A phenylalanine on one of the target's helices marks this site on a DUF3558 domain-containing protein from Actinoplanes. Around it lie aspartates, a pair of strand methionines and a long loop carrying leucines and glutamates. The structures and binding effects described here are all computed rather than measured, and may be mistaken.

The target sequence: MRVRVITAALLIVLAGGCARGDVTTGAPAPVPARSGAPAPDVHDRWKSCDTAAPPSVDDWFTAGQDALGLPRLDDGFRPVAAIVCRVEMREVPGTGMVAIAEEVRADDLTALLSALRLPDEPATAEACTEELPLVPWLALVDRDGRWIRPGVPIDSCRKPRIEFRQAYGALVTTVVTSRRLPGR

The starting design, a 67-residue minibinder: MLITRREQRELERKLQELLRELVRDPNRFVTKTDSEGRLHFYKDGPDGTYYIVRDPYGTWGYRVRRR

Predicted starting complex, target first:
Amino acid sequence: MRVRVITAALLIVLAGGCARGDVTTGAPAPVPARSGAPAPDVHDRWKSCDTAAPPSVDDWFTAGQDALGLPRLDDGFRPVAAIVCRVEMREVPGTGMVAIAEEVRADDLTALLSALRLPDEPATAEACTEELPLVPWLALVDRDGRWIRPGVPIDSCRKPRIEFRQAYGALVTTVVTSRRLPGR
Amino acid sequence: MLITRREQRELERKLQELLRELVRDPNRFVTKTDSEGRLHFYKDGPDGTYYIVRDPYGTWGYRVRRR
């Protein structure tokens, strides 16, 4: 007679302290995005339109259209320049109309960034004009040479907002590269 | 003239084909600049005249004038 077996199974789960990451700093807690819109994809150092834009320059006119559905510019990316990959049509004396593939750069982004941060309008229009303005293929580049394609705000007809079109037209650009496209 | 959302998507597909044609063979298009500084490229088609327009903002667009 004398049995002394005390097995203490210690199972202490201190789970009560893990939820401290939500300490309010005076800002309201972010509501999870109902649209599920992520931040823009950040790409490695910018090289050229020929590596970043679609490989066929015939597609450059419409290559920017998916920007109407891309993630919107947020405060996590600090651009210093914009790059546009575009086709322009030019009259050449003695030759006629030619297509020019251009990479252009703009360094004064004040109006463009203000326009890119505008909200989408409610898409409530039942009917819209037959004008179909295209979004140019546009990238924003930071000081480290990383780049994004920002989402472009839409109007009630799901076209680019006029403020974006105006800001784009107001860009002061320099031509980085240009080439005439072969005609037929 | 006003169009529906569905008609807008149909015009977008036509615009892409016309722009590819414009790049490949600009001389098949008639070119004019209007009084507002818009550059027009147009070509007659089976259901009307197709207009590719470069607006003064430097953005490209599309119109159809049906006949």

The binder's helix runs past target L132, L134 and F61, while its N-terminus and fourth strand form backbone hydrogen bonds with the long loop. Each round ranks a variant against the running best, initially this starting design.

In round 1, R20Y and V23R together leave predicted binding about where it was. On the binder's helix, Y20 gives up a salt bridge to target D59 and rests against D58. R23 keeps the valine's contact with target F61, pairs with D58 and reaches A99, L181 and the P182 backbone. One salt bridge may be compensating for the other. Neither mutation is kept.

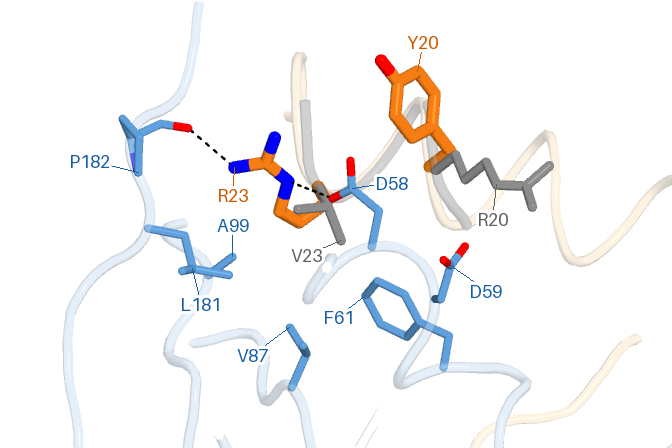
R20Y and V23R near target D58, D59 and F61, with old side chains gray, new ones orange and target residues blue. Only one of the repeated predictions is pictured each time, with dashes for its possible hydrogen bonds; the discussion ignores those that don't recur across predictions.

Round 2 compares W60Y with the running best, and the better predicted binder is the variant. On the fourth strand, either ring lies against target F61 and M89, with the main chain bonded to L134. Tyrosine exchanges a hydrogen bond to the target's V87 backbone for bonds to E88 and the M89 backbone, so its hydroxyl seems to suit the polar rim of this patch. W60Y is carried forward.

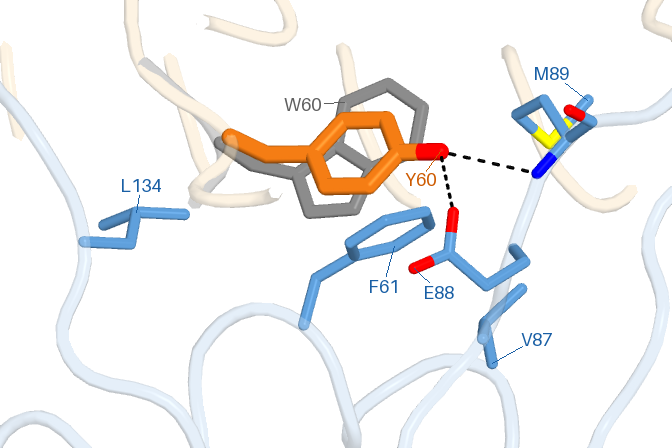
W60Y among target F61, V87, E88, M89 and L134.

With L11S and Y62I in round 3, affinity is expected to be essentially unchanged. On the helix, serine only grazes target L132, which the leucine covered. On the fourth strand, isoleucine preserves the tyrosine's packing and backbone bond with L132, perhaps cushioning that loss. The running best stands.

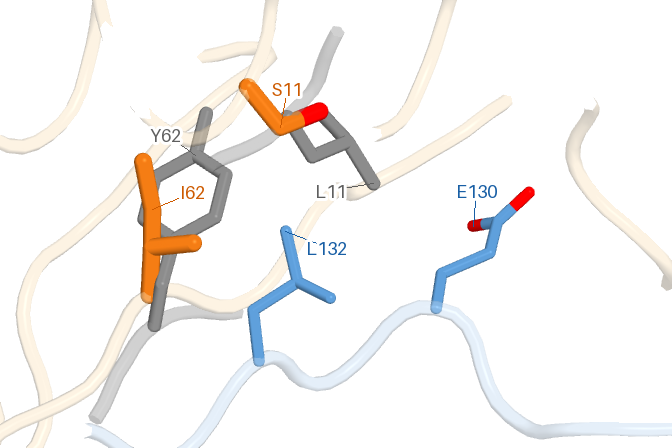
L11S and Y62I beside target E130 and L132.

Round 4 introduces Y57N and Y60S, and modelled binding hardly moves. Binder loop residue 57 lets go of target R165 and Q166, while S60 loses the ring's packing and hydrogen bonds around F61, E88 and M89. Contacts rearrange along the binder's helix, but they do not clearly explain this tolerance. The pair is set aside.

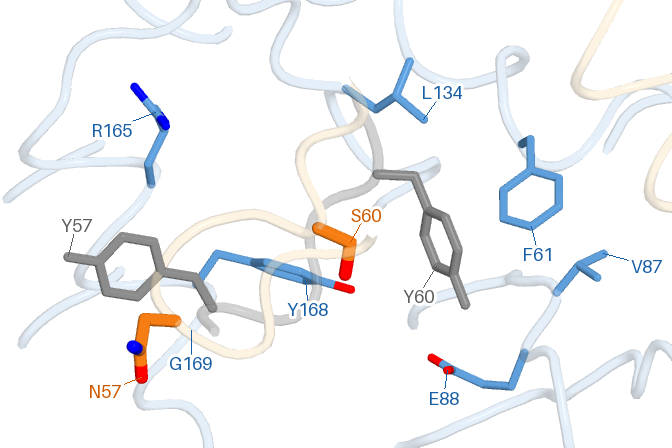
Y57N and Y60S with target F61, E88, L134, R165 and Y168.

Between the running best and the L19M variant of round 5, neither is predicted to bind better. The longer helix side chain stays on target F61 and also reaches T62 and L134. Methionine's flexibility may offset the extra contact, and leucine stays.

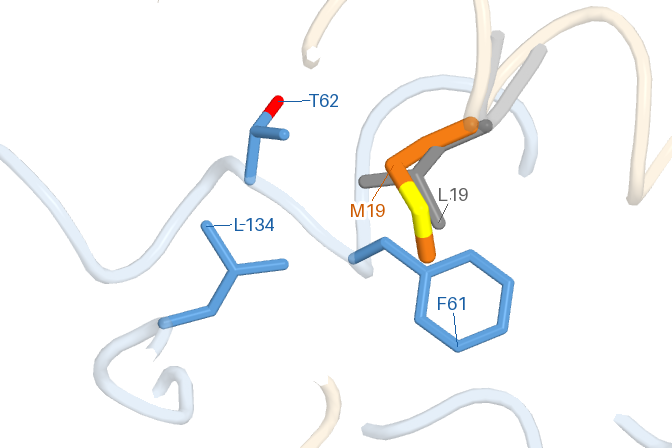
L19M against target F61, T62 and L134.

Once Y57R is in place in round 6, computed affinity is about the same. The tyrosine lay along target R165 and Q166, whereas the arginine finds no lasting partner, and binder D55 loses its salt bridge to R165. This binder loop appears to contribute little through those contacts. Y57R is not retained.

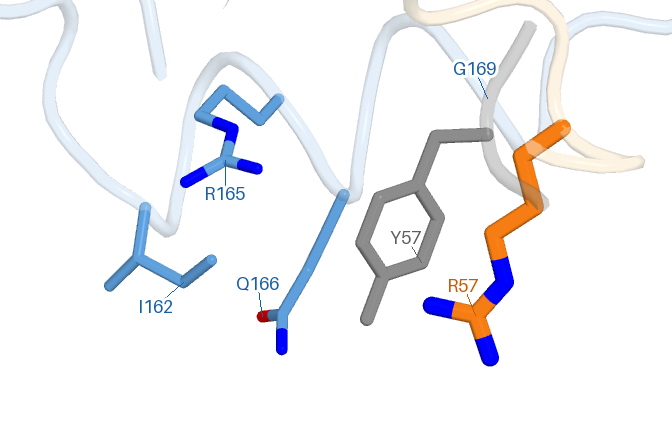
Y57R near target I162, R165, Q166 and G169.

In round 7, V23F shifts predicted binding unfavorably. Valine touches target F61, while phenylalanine also spreads over V57, D58, V87, A99 and L181. Next door, however, binder R24 loses its backbone bond to target R184. The ring may fit only by disturbing the end of the helix, so valine remains.

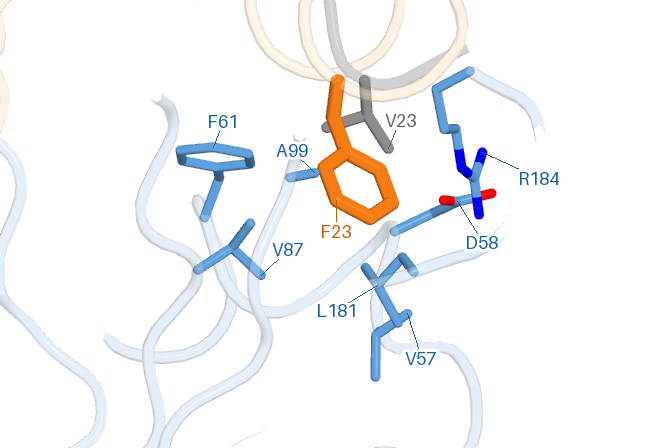
V23F among target V57, D58, F61, V87, A99 and L181, with the old binder superposed on the new pose.

Round 8 sets P26W with F41Y against the running best, and the prediction favors the running best. In the loop after the helix, W26 extends beyond the proline's partners, target M89 and M97, as far as G183 and R184, and binder R24 again loses its backbone bond. On the second strand, Y41 keeps target M89 but loses M97. Either the added bulk or the new hydroxyl could be responsible.

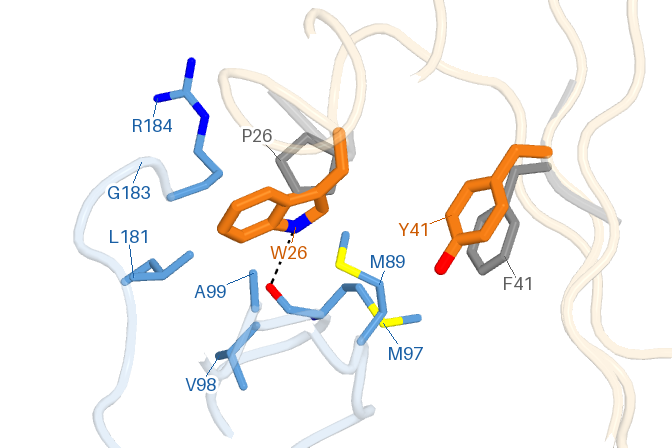
P26W and F41Y beside target M89, M97, V98 and R184.

With L2Q in round 9, expected affinity stays level. The leucine near the binder's N-terminus lies across target A127, C128 and T129, while glutamine merely brushes that loop. The neighboring backbone bond from binder I3 to target C128 may matter more than this side chain. The mutation is left out.

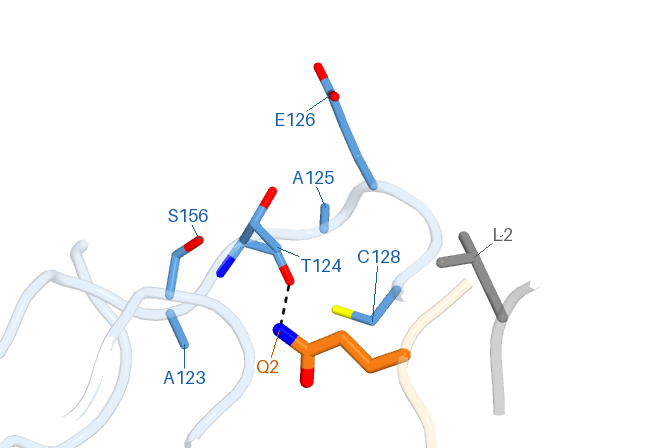
L2Q near target A125, E126 and C128, with the old binder superposed on the new pose.

Round 10 brings Q16A and D55T, which shift modelled binding favorably. Alanine removes the helix's hydrogen bond to target T62, and threonine removes the loop's salt bridge to target R165. Meanwhile binder E12 and L15 settle against target L132, and binder L19 takes over L134 from L15. Better seating of the helix could outweigh the lost polar contacts, though neither mutation can be credited alone. Both join the running best.

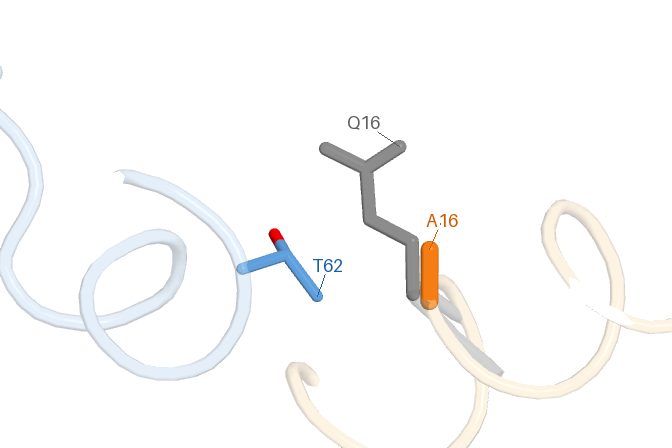
Q16A opposite target T62.

Round 11 tries L11V with L19K, and the better predicted binder is the running best. Along the helix, V11 keeps target L132 but no longer reaches E130, and K19 keeps target F61 but trades L134 for T62. A charge beside that hydrophobic surface is a plausible cost, although the shortening at 11 may contribute.

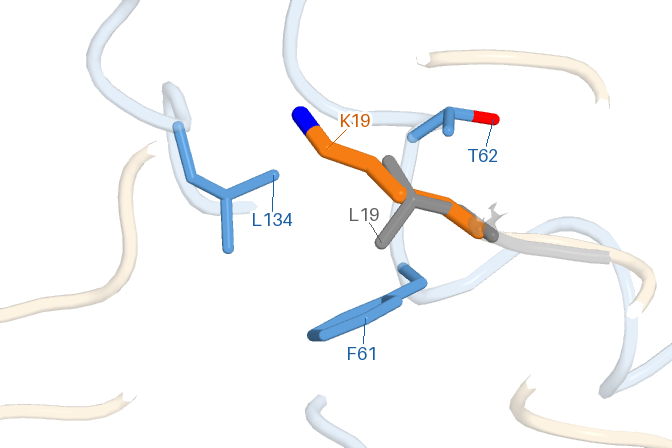
L19K beside target F61, T62 and L134.

Once P26Y and Y62N enter in round 12, predicted affinity is far lower. Y26 retains target M89 and M97 but swaps V98 for R184. Binder residue 62, by now peripheral, only skims target E130 and E131 before and after. Binder Q8 and L11 also come off target L132, suggesting a disturbance along the helix, perhaps from losing the rigid proline. Both mutations are dropped.

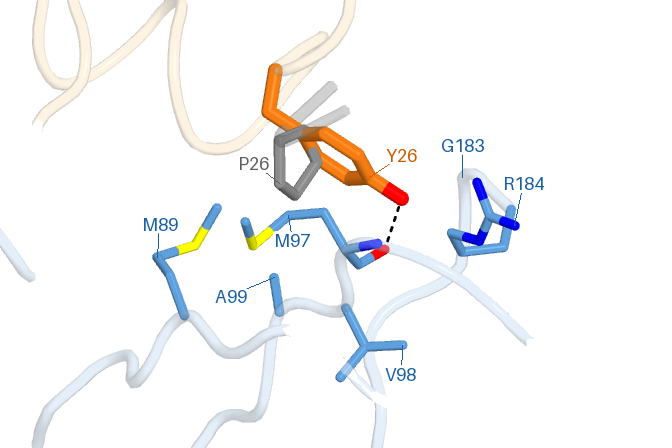
P26Y with target M89, M97, V98 and R184.

In round 13, F41Y alone moves computed binding in the unfavorable direction. As in round 8, the ring holds target M89 and loses M97. With the mutation isolated, the likely reading is that a hydroxyl sits poorly against these nonpolar methionines. Phenylalanine stays.

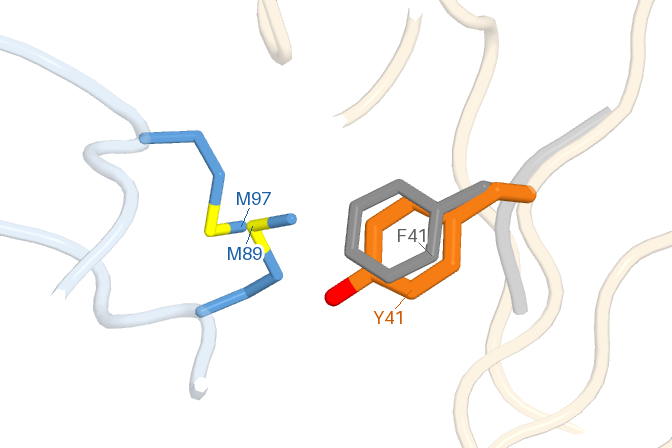
F41Y against target M89 and M97.

Of the running best and round 14's V23N and Y60R variant, the running best is expected to bind better. N23 bonds to the target's V57 backbone but abandons D58 and V87, and binder R20 loses its bridge to target D59. Binder Y60 now sits on target E131 and P133; arginine there pairs with E131 but approaches the positive R165. Lost packing and charge repulsion could both count.

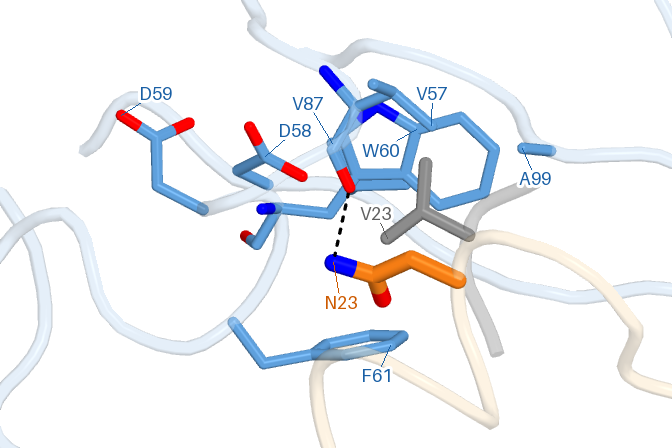
V23N among target V57, D58, D59, W60, F61 and V87.

With T4K and V23R in round 15, modelled affinity is lower. Binder loop residue 4 scarcely meets target E126 in either form. R23 again pairs with target D58 but gives up V87, and binder P26 slips off target V98. Since V23R was tolerated in round 1, its effect may depend on the surrounding sequence, or T4K may carry the cost. Neither is kept.

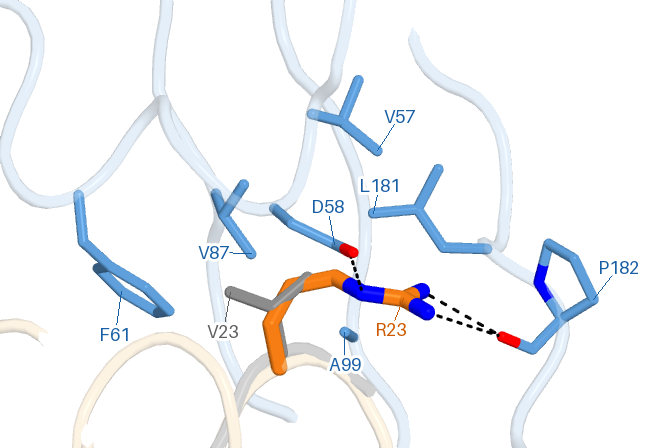
V23R near target D58, F61, V87, L181 and P182.

Round 16 places Y57N and T59W in the running best, and predicted binding improves. N57 touches target R165 where the tyrosine touched G169. On the fourth strand, T59 already holds the spot once occupied by binder residue 60, against target F61 and backbone-bonded to L134. Tryptophan keeps these contacts and reaches M89. Fuller coverage of that patch is a likely explanation, though the pair is not separated here. Both are carried forward.

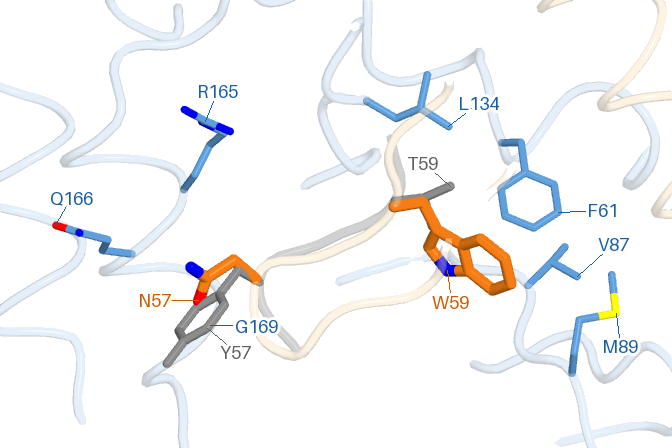
T59W and Y57N with target F61, M89, L134, R165 and G169.

Round 17 weighs R20D with P26V, and the running best is by far the better predicted binder. D20 replaces a salt bridge to target D59 with a nearby like charge. V26 keeps the target methionines but loses V98, and binder V23 comes away from target D58 and V87. Repulsion and a looser loop may together unseat this end of the helix.

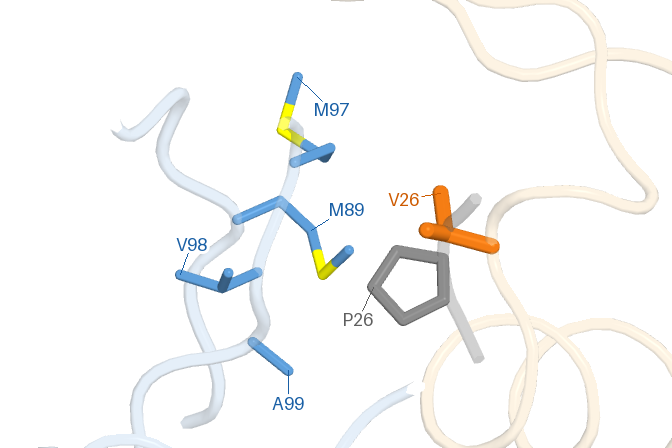
P26V beside target M89, M97, V98 and A99.

Once L15I and G61K are introduced in round 18, expected affinity drops sharply. On the helix, the beta-branched I15 loses hold of target L132. On the strand, K61 gains a salt bridge to target E131 but forfeits the glycine's backbone bond to L132. The new charge pair apparently cannot repay losing both holds on that leucine, and neither mutation is kept.

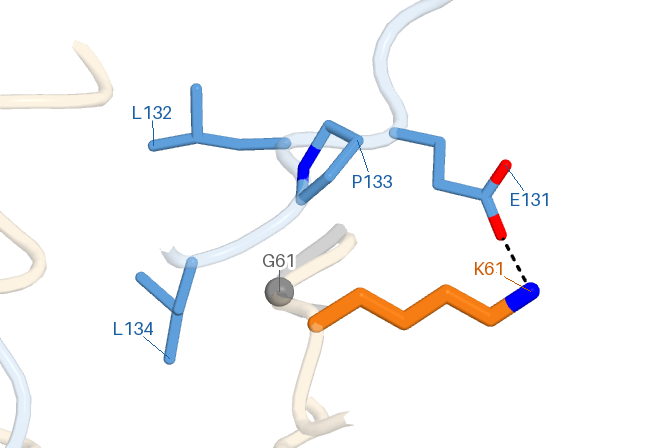
G61K along target E131, L132, P133 and L134.

The best design overall is the round 16 variant, carrying Q16A, D55T, Y57N, T59W and W60Y. It is predicted to bind far better than the start, with a confidently modelled interface.

Its sequence: MLITRREQRELERKLAELLRELVRDPNRFVTKTDSEGRLHFYKDGPDGTYYIVRTPNGWYGYRVRRR

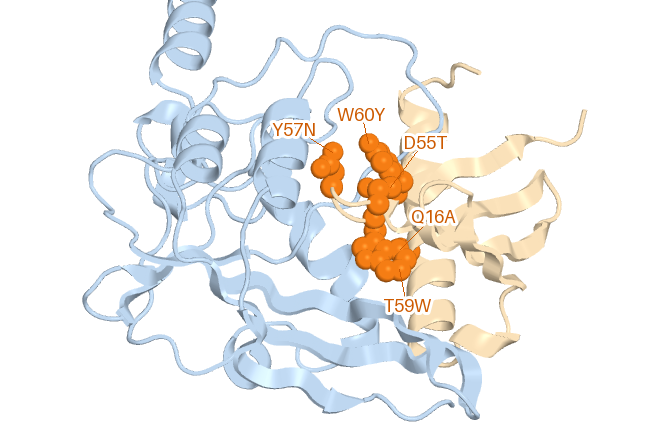
The whole final complex, with the target pale blue, the binder pale orange and side chains that differ from the start as orange spheres.

The predictions favor a binder that covers target F61, M89 and L134 with fitted nonpolar side chains: tryptophan at binder position 59, leucine or methionine at 19, and a compact valine at 23. Against target M89 and M97, they favor phenylalanine at 41 over tyrosine. Proline looks preferable at 26, though its replacements were only tried alongside other mutations. Along the target's long loop, the favored design holds L132 with binder L15 and the backbone of G61, and keeps tyrosine at 60. At the rim, binder R20 and R24 complement target D59 and D58.

There is more latitude at binder positions 2 and 57, and the polar contacts from 16 and 55 appear dispensable. The predictions argue against an aromatic ring at 23 and a hydroxyl on the ring at 41. Less directly, from paired mutations, they also argue against bulk at 26, lysine at 19, an acid facing target D59, and any new salt bridge bought at the expense of packing and backbone pairing with target L132.